Side-chain substitutions in a minibinder for a bacterial DUF3795 domain-containing protein

This site on the bacterial DUF3795 domain-containing protein mixes nonpolar helical surface with lysines, arginines and loop backbone. A binder must cover the greasy parts without leaving buried polar groups unpaired.

Target sequence: MVTLTEIEVGARPSKAVYGDSYCGIYCGACSILNHGETGRGDEFIACCDSVPEKELACGGCKSDALYVGCRVCKIRECAVTKGIAHCVDCSDYPCTMFRMWKAGAKLLPHLRETSGNLDAIRHQGAGAWLAAQEKRWSCPTCVAKFSWYSVQCTQCGRGLAAEVHVLSGIRKILCRWLLPMAYRKARGTHLVD

Starting minibinder, 86 residues: MKSLKDDKDKKELEKFSKLFVKVGWKFMGILMNGPVPVTEEEIEFLKKKIKKSIPDSLLSKETKEVLYDFLFKNLDEKYEEYKKKQ

In silico complex, binder last:
């Protein structure tokens, strides 16, 4: 009982902030956030086998309980320093750092959605966008939440190939190499450990 | 060797290895949102990870050793380039 109240006060965002980020990522569909909430992983989590299970968790980009990679994210740091709610609020958008981040979609296809999401936030407002994203990332059959790379709904078994992004082939191999290395760098640990 | 055929197959594997390292290095920078400080220990960690990632059922041991020779050569060259820019 005490832990949920303490998390609500210090770590867990309000409902209005829950899925929101700065760069156009919808955190409600994040593989790491969903793994922390359910104990279940998708194809992205399968690439994180060297990361301690307890650390594959996140409360969302605008919370106090961040996955270590998000804690050191330079886009998040920039937006927080500038006091802006989203990258589209910046007069330099789309800056070089954002364009490089979106180019990461060649490795992590979910990053493809960032610019379109930011456009939707600008035109519809964050509240309407968040409501649409919650529906978008709910199973069409049973409405259970799923994450970016879920091949199957964990509640009803529905195949989700039409609903998710795909990590396959060379992308999956690169992710298995690079995601553990990115984790180690974010923790400030070196290979000799 | 049949899985590598001849010099043409080895040249294609070398081209793949060079591209793979270039792309992987670029993606690490993207994942960390900028230039990533890299150490010799981290390069060795990556080499170990690469060696564990391809099962013998997918590529023969002989083919894997040729692939690793190209990958690690290209990775070492990329790391030396990185050090020169520091």
């Amino acid at each position: 009982m005490v832990t949920l109240t303490e998390i609500e006060v210090g770590a867990r965002p309000s409902k209005a902030v829950y899925g929101d980020s700065y760069c156009g990522i919808y955190c409600g569909a994040c593989s790491i956030l969903n793994h922390g909430e359910t104990g279940r992983g998708d194809e992205f989590i399968a690439c994180c086998d060297s990361v301690p299970e307890k650390e594959l968790a996140c409360g969302g980009c605008k919370s106090d309980a961040l996955y270590v990679g998000c804690r050191v994210c330079k886009i998040r740091e920039c937006a927080v320093t500038k006091g802006i709610a989203h990258c589209v609020d910046c007069s330099d958008y789309p800056c070089t750092m954002f364009r490089m981040w979106k180019a990461g979609a060649k490795l992590l296809p979910h990053l493809r959605e960032t610019s379109g999401n930011l456009d939707a936030i600008r035109h519809q407002g964050a509240g309407a966008w968040l409501a649409a994203q919650e529906k978008r990332w709910s199973c069409p059959t049973c409405v259970a939440k799923f994450s970016w790379y879920s091949v199957q709904c964990t509640q009803c078994g529905r195949g989700l190939a039409a609903e998710v992004h795909v990590l396959s082939g060379i992308r999956k191999i690169l992710c298995r190499w690079l995601l553990p290395m990115a984790y180690r760098k974010a923790r400030g640990t070196h290979l000799v450990d | 060797m049949k899985s590598l055929k001849d010099d043409k197959d080895k040249k294609e594997l070398e081209k793949f290895s060079k591209l793979f390292v270039k792309v992987g290095w670029k993606f690490m920078g993207i994942l960390m949102n900028g230039p990533v400080p890299v150490t010799e220990e981290e390069i060795e960690f990556l080499k170990k990870k690469i060696k564990k990632s391809i099962p013998d059922s997918l590529l023969s041991k002989e083919t894997k050793e040729v692939l690793y020779d190209f990958l690690f050569k290209n990775l070492d060259e990329k790391y030396e380039e990185y050090k020169k820019k520091q």

All structures and outcomes are computed rather than measured, so every binding effect is a prediction. Each round compares one binder substitution with the template, the best design so far.

Round 1. With F to P at position 27, the binder is predicted to bind far worse. F27, in the binder's first helix, rests against target L107, whereas the proline variant cannot be placed reliably. Proline removes the aromatic ring and the backbone NH, probably disrupting the helix as well as the contact. The starting design remains the template.

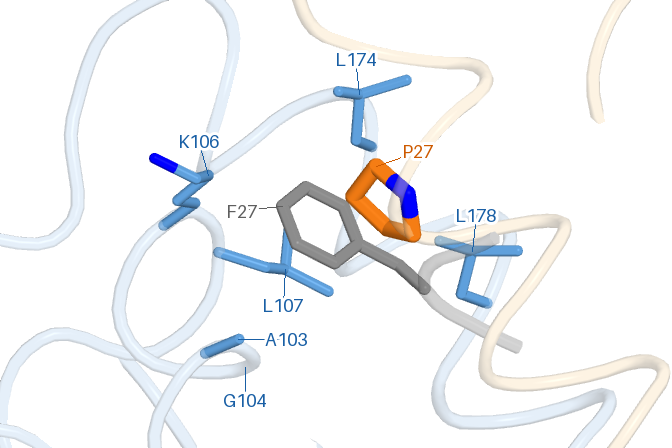
F to P at position 27, with the old side chain gray, the new one orange, and target residues including K106, L107 and L178 blue. These views use one predicted model apiece and draw its polar contacts as dashes; the text follows the consensus of the predictions, so the two can differ.

Round 2. If the binder takes E to D at position 42, the complex is expected to form far more readily. In the second helix, E42 lies against target K185 and forms a salt bridge with it. D42 keeps these interactions, also pairs with target R184 and touches target M181. The shorter side chain seems to position its charge better for the neighboring basic residues. This variant becomes the template.

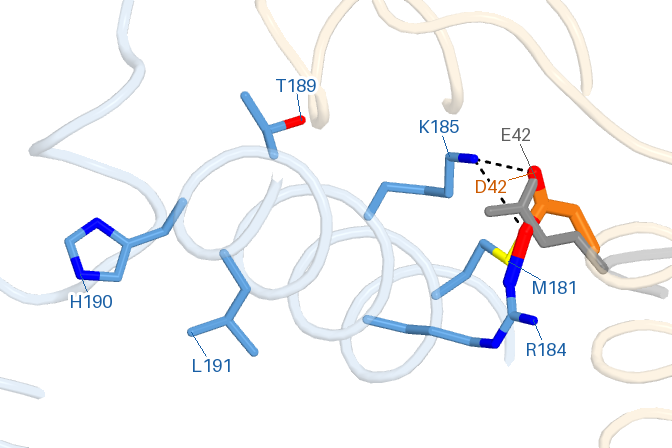
E to D at position 42, beside target M181, R184 and K185.

Round 3. L to D at position 31 is modeled as strongly affinity-reducing. L31, in the first helix, contacts target L107 and L178, while aspartate only grazes target A182. Binder residues 30, 32 and 33 also lose contacts. A carboxylate probably sheds water here without finding a compensating partner. L31 stays.

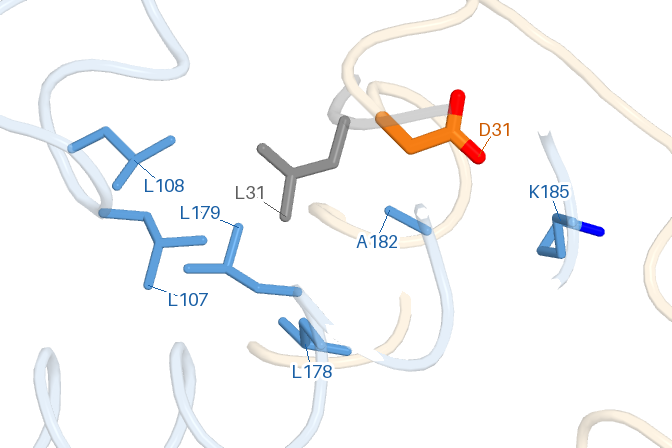
L to D at position 31, near target L107, L178 and A182.

Round 4. On changing I to V at position 50, predicted binding deteriorates sharply against the template. Both side chains meet target W177 from the second helix, so that contact alone does not explain the loss. Elsewhere, binder I30 and L31 part from target M100 and L107, and binder K26 approaches the like-charged target K106. The smaller residue may alter how the binder sits. I50 is retained.

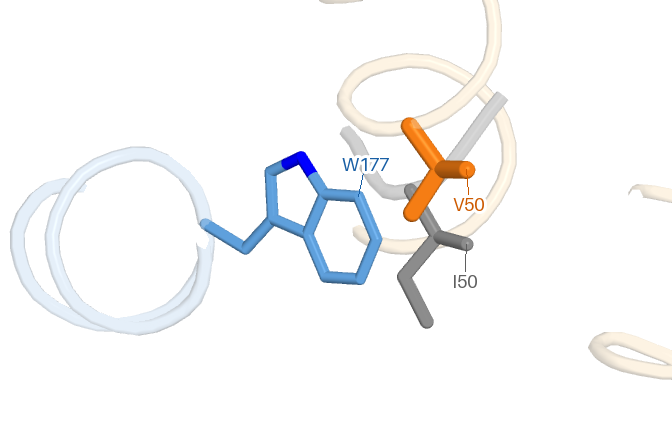
I to V at position 50, with target W177.

Round 5. For G to Y at position 24, the computed verdict is stabilizing for binding. Glycine scarcely reaches target L174 and L178. Tyrosine lies against target W177 and L178 and hydrogen-bonds to the W177 backbone. It plausibly fills empty space, and replacing glycine may also steady the first helix. Binder F27 gains contact with target L178, although binder L31 loses target L107. Y24 joins D42 in the template.

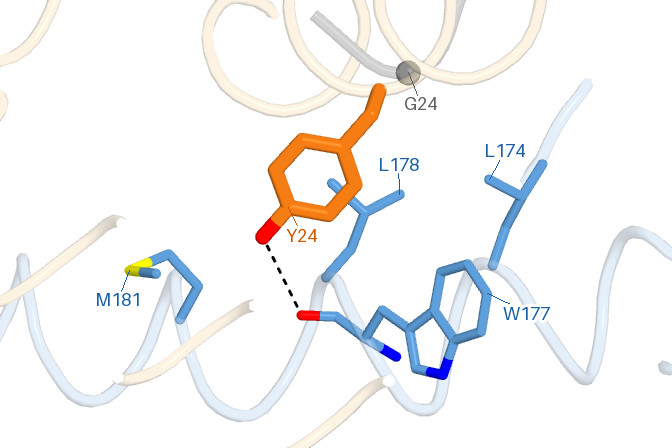
G to Y at position 24, among target L174, W177, L178 and M181.

Round 6. With F to R at position 45 in place, the binder is expected to bind much worse. F45, in the second helix, covers target P180, M181 and R184, but the arginine variant yields no dependable bound arrangement. Losing the ring and bringing positive charge toward target R184 could both contribute. The template keeps F45.

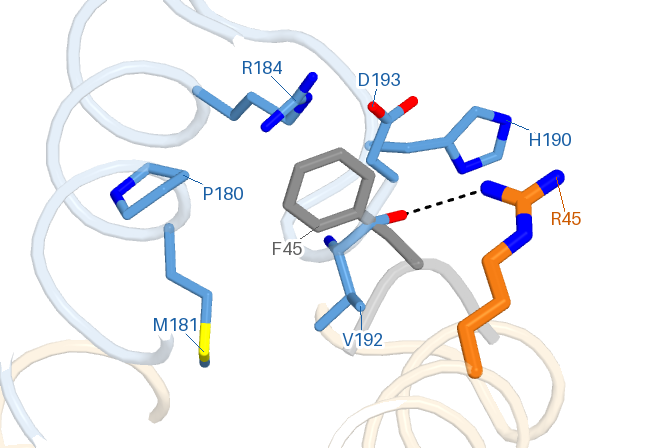
F to R at position 45, near target P180, M181 and R184.

Round 7. If the binder undergoes L to F at position 31, the complex is predicted to form far less readily. Leucine's contact with target L178 gives way to ring contacts with target W101 and G104. Binder Y24 meanwhile loses its packing and hydrogen bond with target W177, suggesting that the larger residue displaces the helix. The template is unchanged.

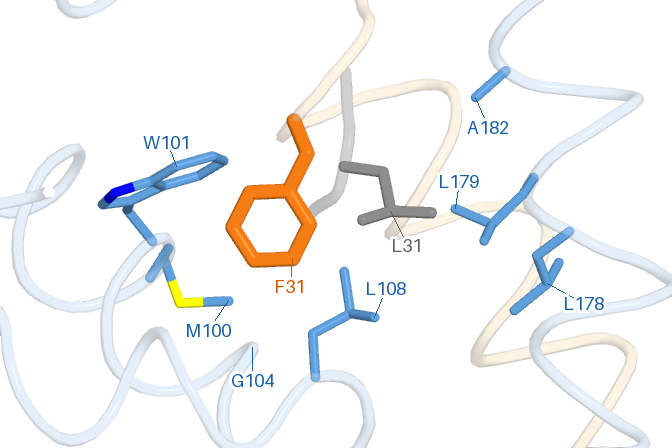
L to F at position 31, with target W101, G104 and L178.

Round 8. M to E at position 32 is computed to reduce affinity greatly. At the end of the first helix, methionine spans target A182, K185 and A186. Glutamate merely brushes K185 and forms no salt bridge, and binder Y24 loses its hold on target W177. Despite the lysine, this patch appears to suit a flexible nonpolar chain. M32 stays.

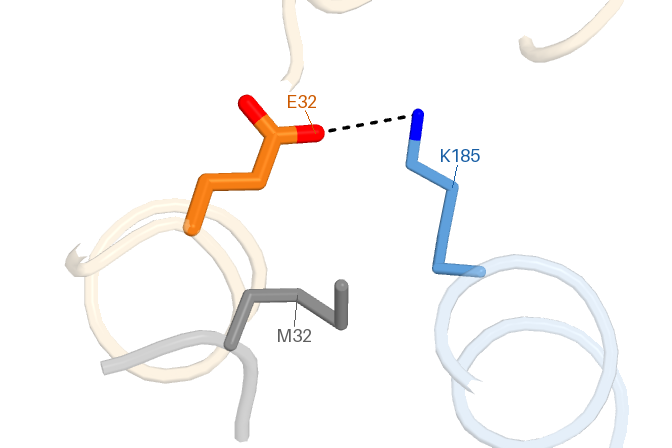
M to E at position 32, beside target K185, with the old binder overlaid on the new pose.

Round 9. After G to W at position 34, modeled binding falls far below the template's. This loop glycine lies at the fringe of target K74, and tryptophan finds no lasting contact. Binder N33 loses its hydrogen bond to the target K74 backbone, and binder L31 and M32 lose some packing. The loop may need glycine's small size or backbone freedom. G34 is kept.

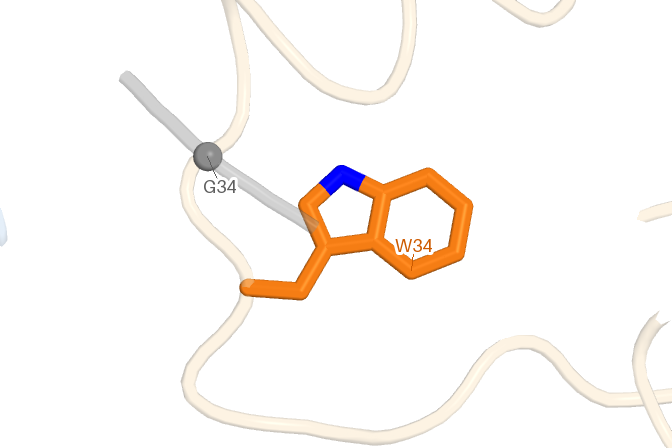
G to W at position 34, with the old binder overlaid on the new pose and no target residue near enough to draw.

Round 10. The prediction for N to Q at position 33 is a more stable complex. Asparagine, in the loop, touches target K74 and M97 and hydrogen-bonds to the K74 backbone. Glutamine nestles against target C73, K74, I75 and W101, hydrogen-bonds to the backbones of K74 and I75, and also engages K74 through its own backbone. The extra methylene probably helps the amide reach its partners. Q33 enters the template.

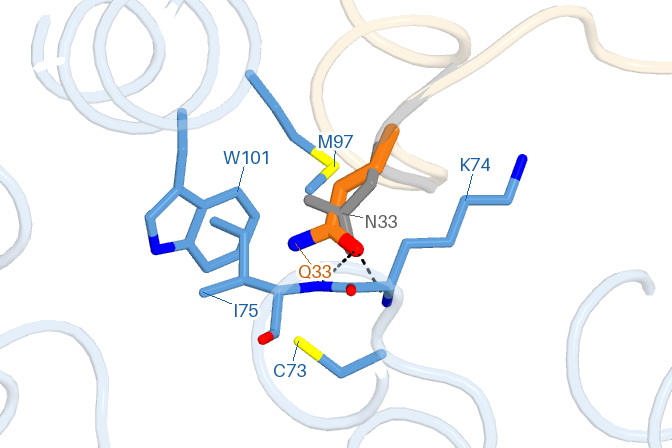
N to Q at position 33, among target C73, K74, I75, M97 and W101.

Round 11. With L to F at position 31, now alongside Q33, the binder is predicted to bind far worse. The ring keeps leucine's partners, target L107 and L178, and adds target W101, G104, L108 and L111. However, binder Q33 loses its hydrogen bond to target I75, and binder M28 and M32 lose target M181 and A186. As in round 7, the bulk seems to unsettle other interactions, outweighing the local gains. L31 remains.

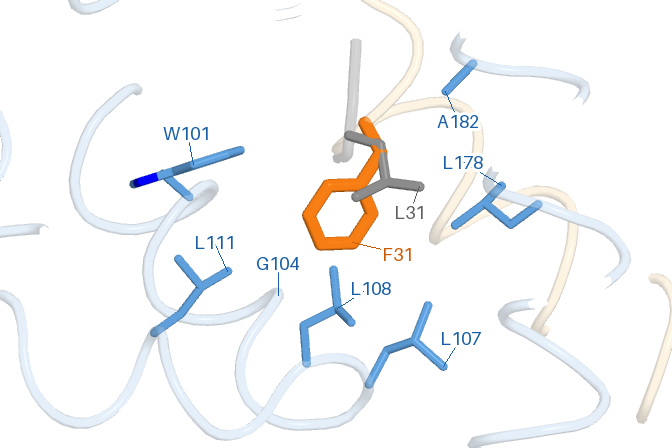
L to F at position 31, among target W101, G104, L107, L108, L111 and L178.

Round 12. Given S to T at position 53, the complex is expected to form about as readily. Both residues touch and hydrogen-bond to target W177 from the second helix, and threonine also reaches target R176. The shared hydroxyl likely matters more than the added methyl. The template retains S53.

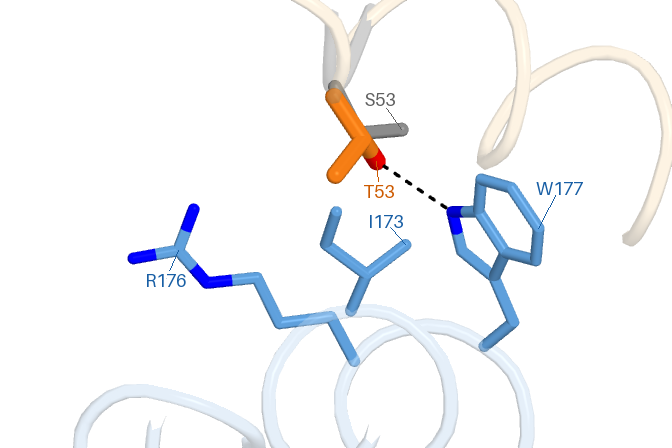
S to T at position 53, near target I173, R176 and W177.

Round 13. Q to Y at position 33 is predicted to be strongly affinity-reducing. Glutamine's packing and hydrogen bonds around target K74 and I75 disappear, leaving only a glancing contact with K74. The rigid ring probably cannot approach the target backbone as either amide does. Q33 stays.

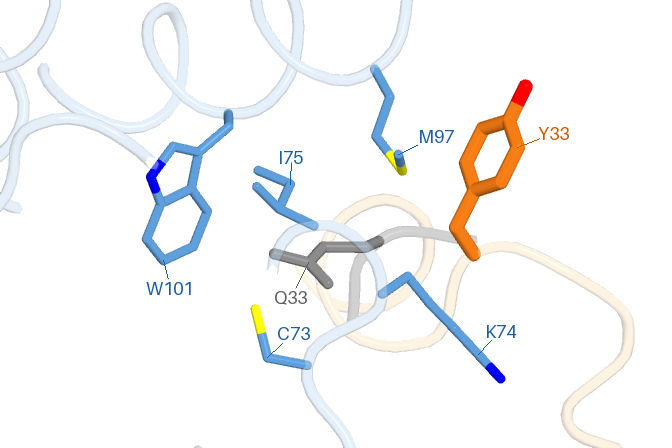
Q to Y at position 33, with target C73, K74, I75 and W101.

Round 14. With E to N at position 41, computed binding holds roughly steady against the template. Either residue, in the second helix, only skims target R184, so this charge appears dispensable. Binder I30 and D42 lose packing against target M100 and K185, respectively, at no evident cost. E41 is retained.

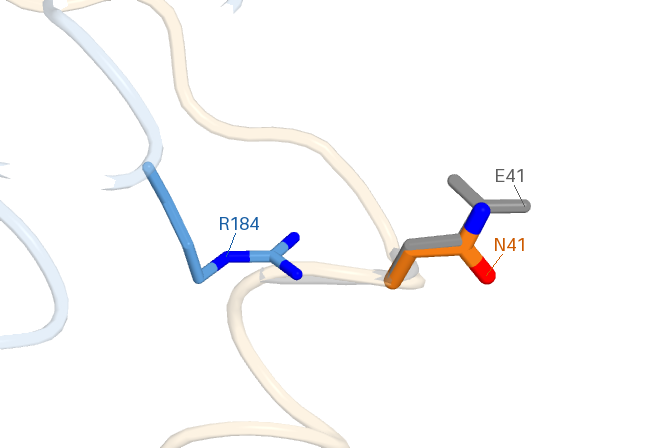
E to N at position 41, beside target R184.

Round 15. For F to V at position 27, the modeled verdict is destabilizing for binding. Phenylalanine stretches across target K106, L107 and L178, while valine reaches only L178, and binder L31 loses its own contact there. Valine is probably too short to bridge this surface and, like proline though less severely, is unfavorable in a helix. F27 stays.

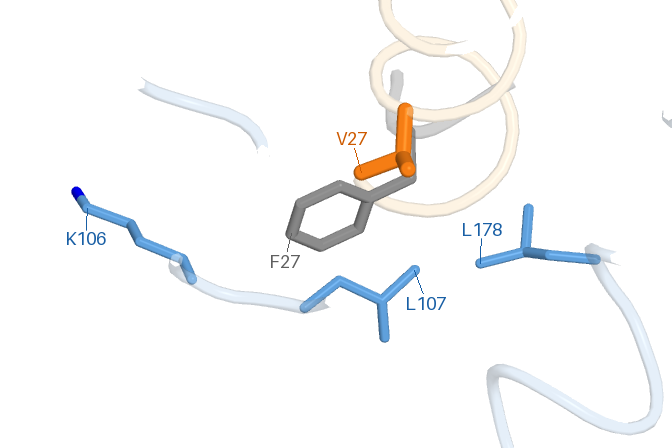
F to V at position 27, with target K106, L107 and L178.

The best design in the series carries G to Y at position 24, N to Q at position 33 and E to D at position 42. It is predicted to bind far better than the start, and its interface is modeled with confidence.

Final sequence: MKSLKDDKDKKELEKFSKLFVKVYWKFMGILMQGPVPVTEEDIEFLKKKIKKSIPDSLLSKETKEVLYDFLFKNLDEKYEEYKKKQ

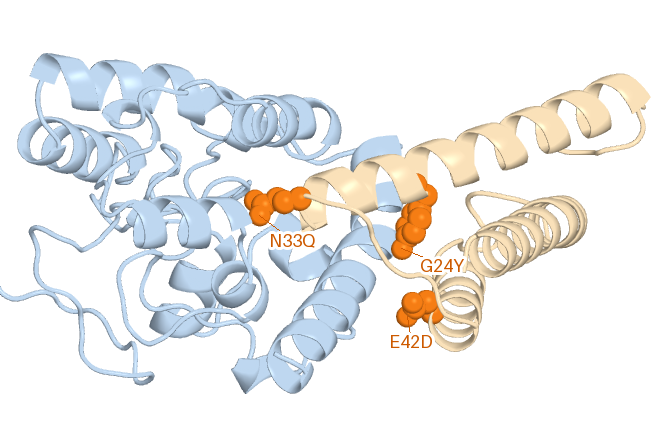
The whole final complex, with the target pale blue, the binder pale orange and side chains that differ from the start as orange spheres.

The predictions favor a largely nonpolar first helix, with Y24 against target W177 and L178, F27 reaching from target L107 to L178, leucine at 31, and methionine at 32 over target A182, K185 and A186. In the binder's loop, they favor glutamine at 33 for bonding to the target backbone, followed by glycine. In the second helix, they favor D42 pairing with target R184 and K185, F45 over target P180 and M181, and I50 against target W177. Either serine or threonine serves at binder position 53, and position 41 tolerates losing its charge. Binder F20, M28, I30, L46 and K49, the last paired with target D49, also line the interface but are untested.

The predictions disfavor charge at binder positions 31, 32 and 45, proline at 27, the smaller valine at 27 or 50, and the aromatic rings tried at 31, 33 and 34. Added bulk is favored where it appears to fill a gap or reach a hydrogen-bond partner, and disfavored where it costs the binder existing hydrogen bonds to the target backbone.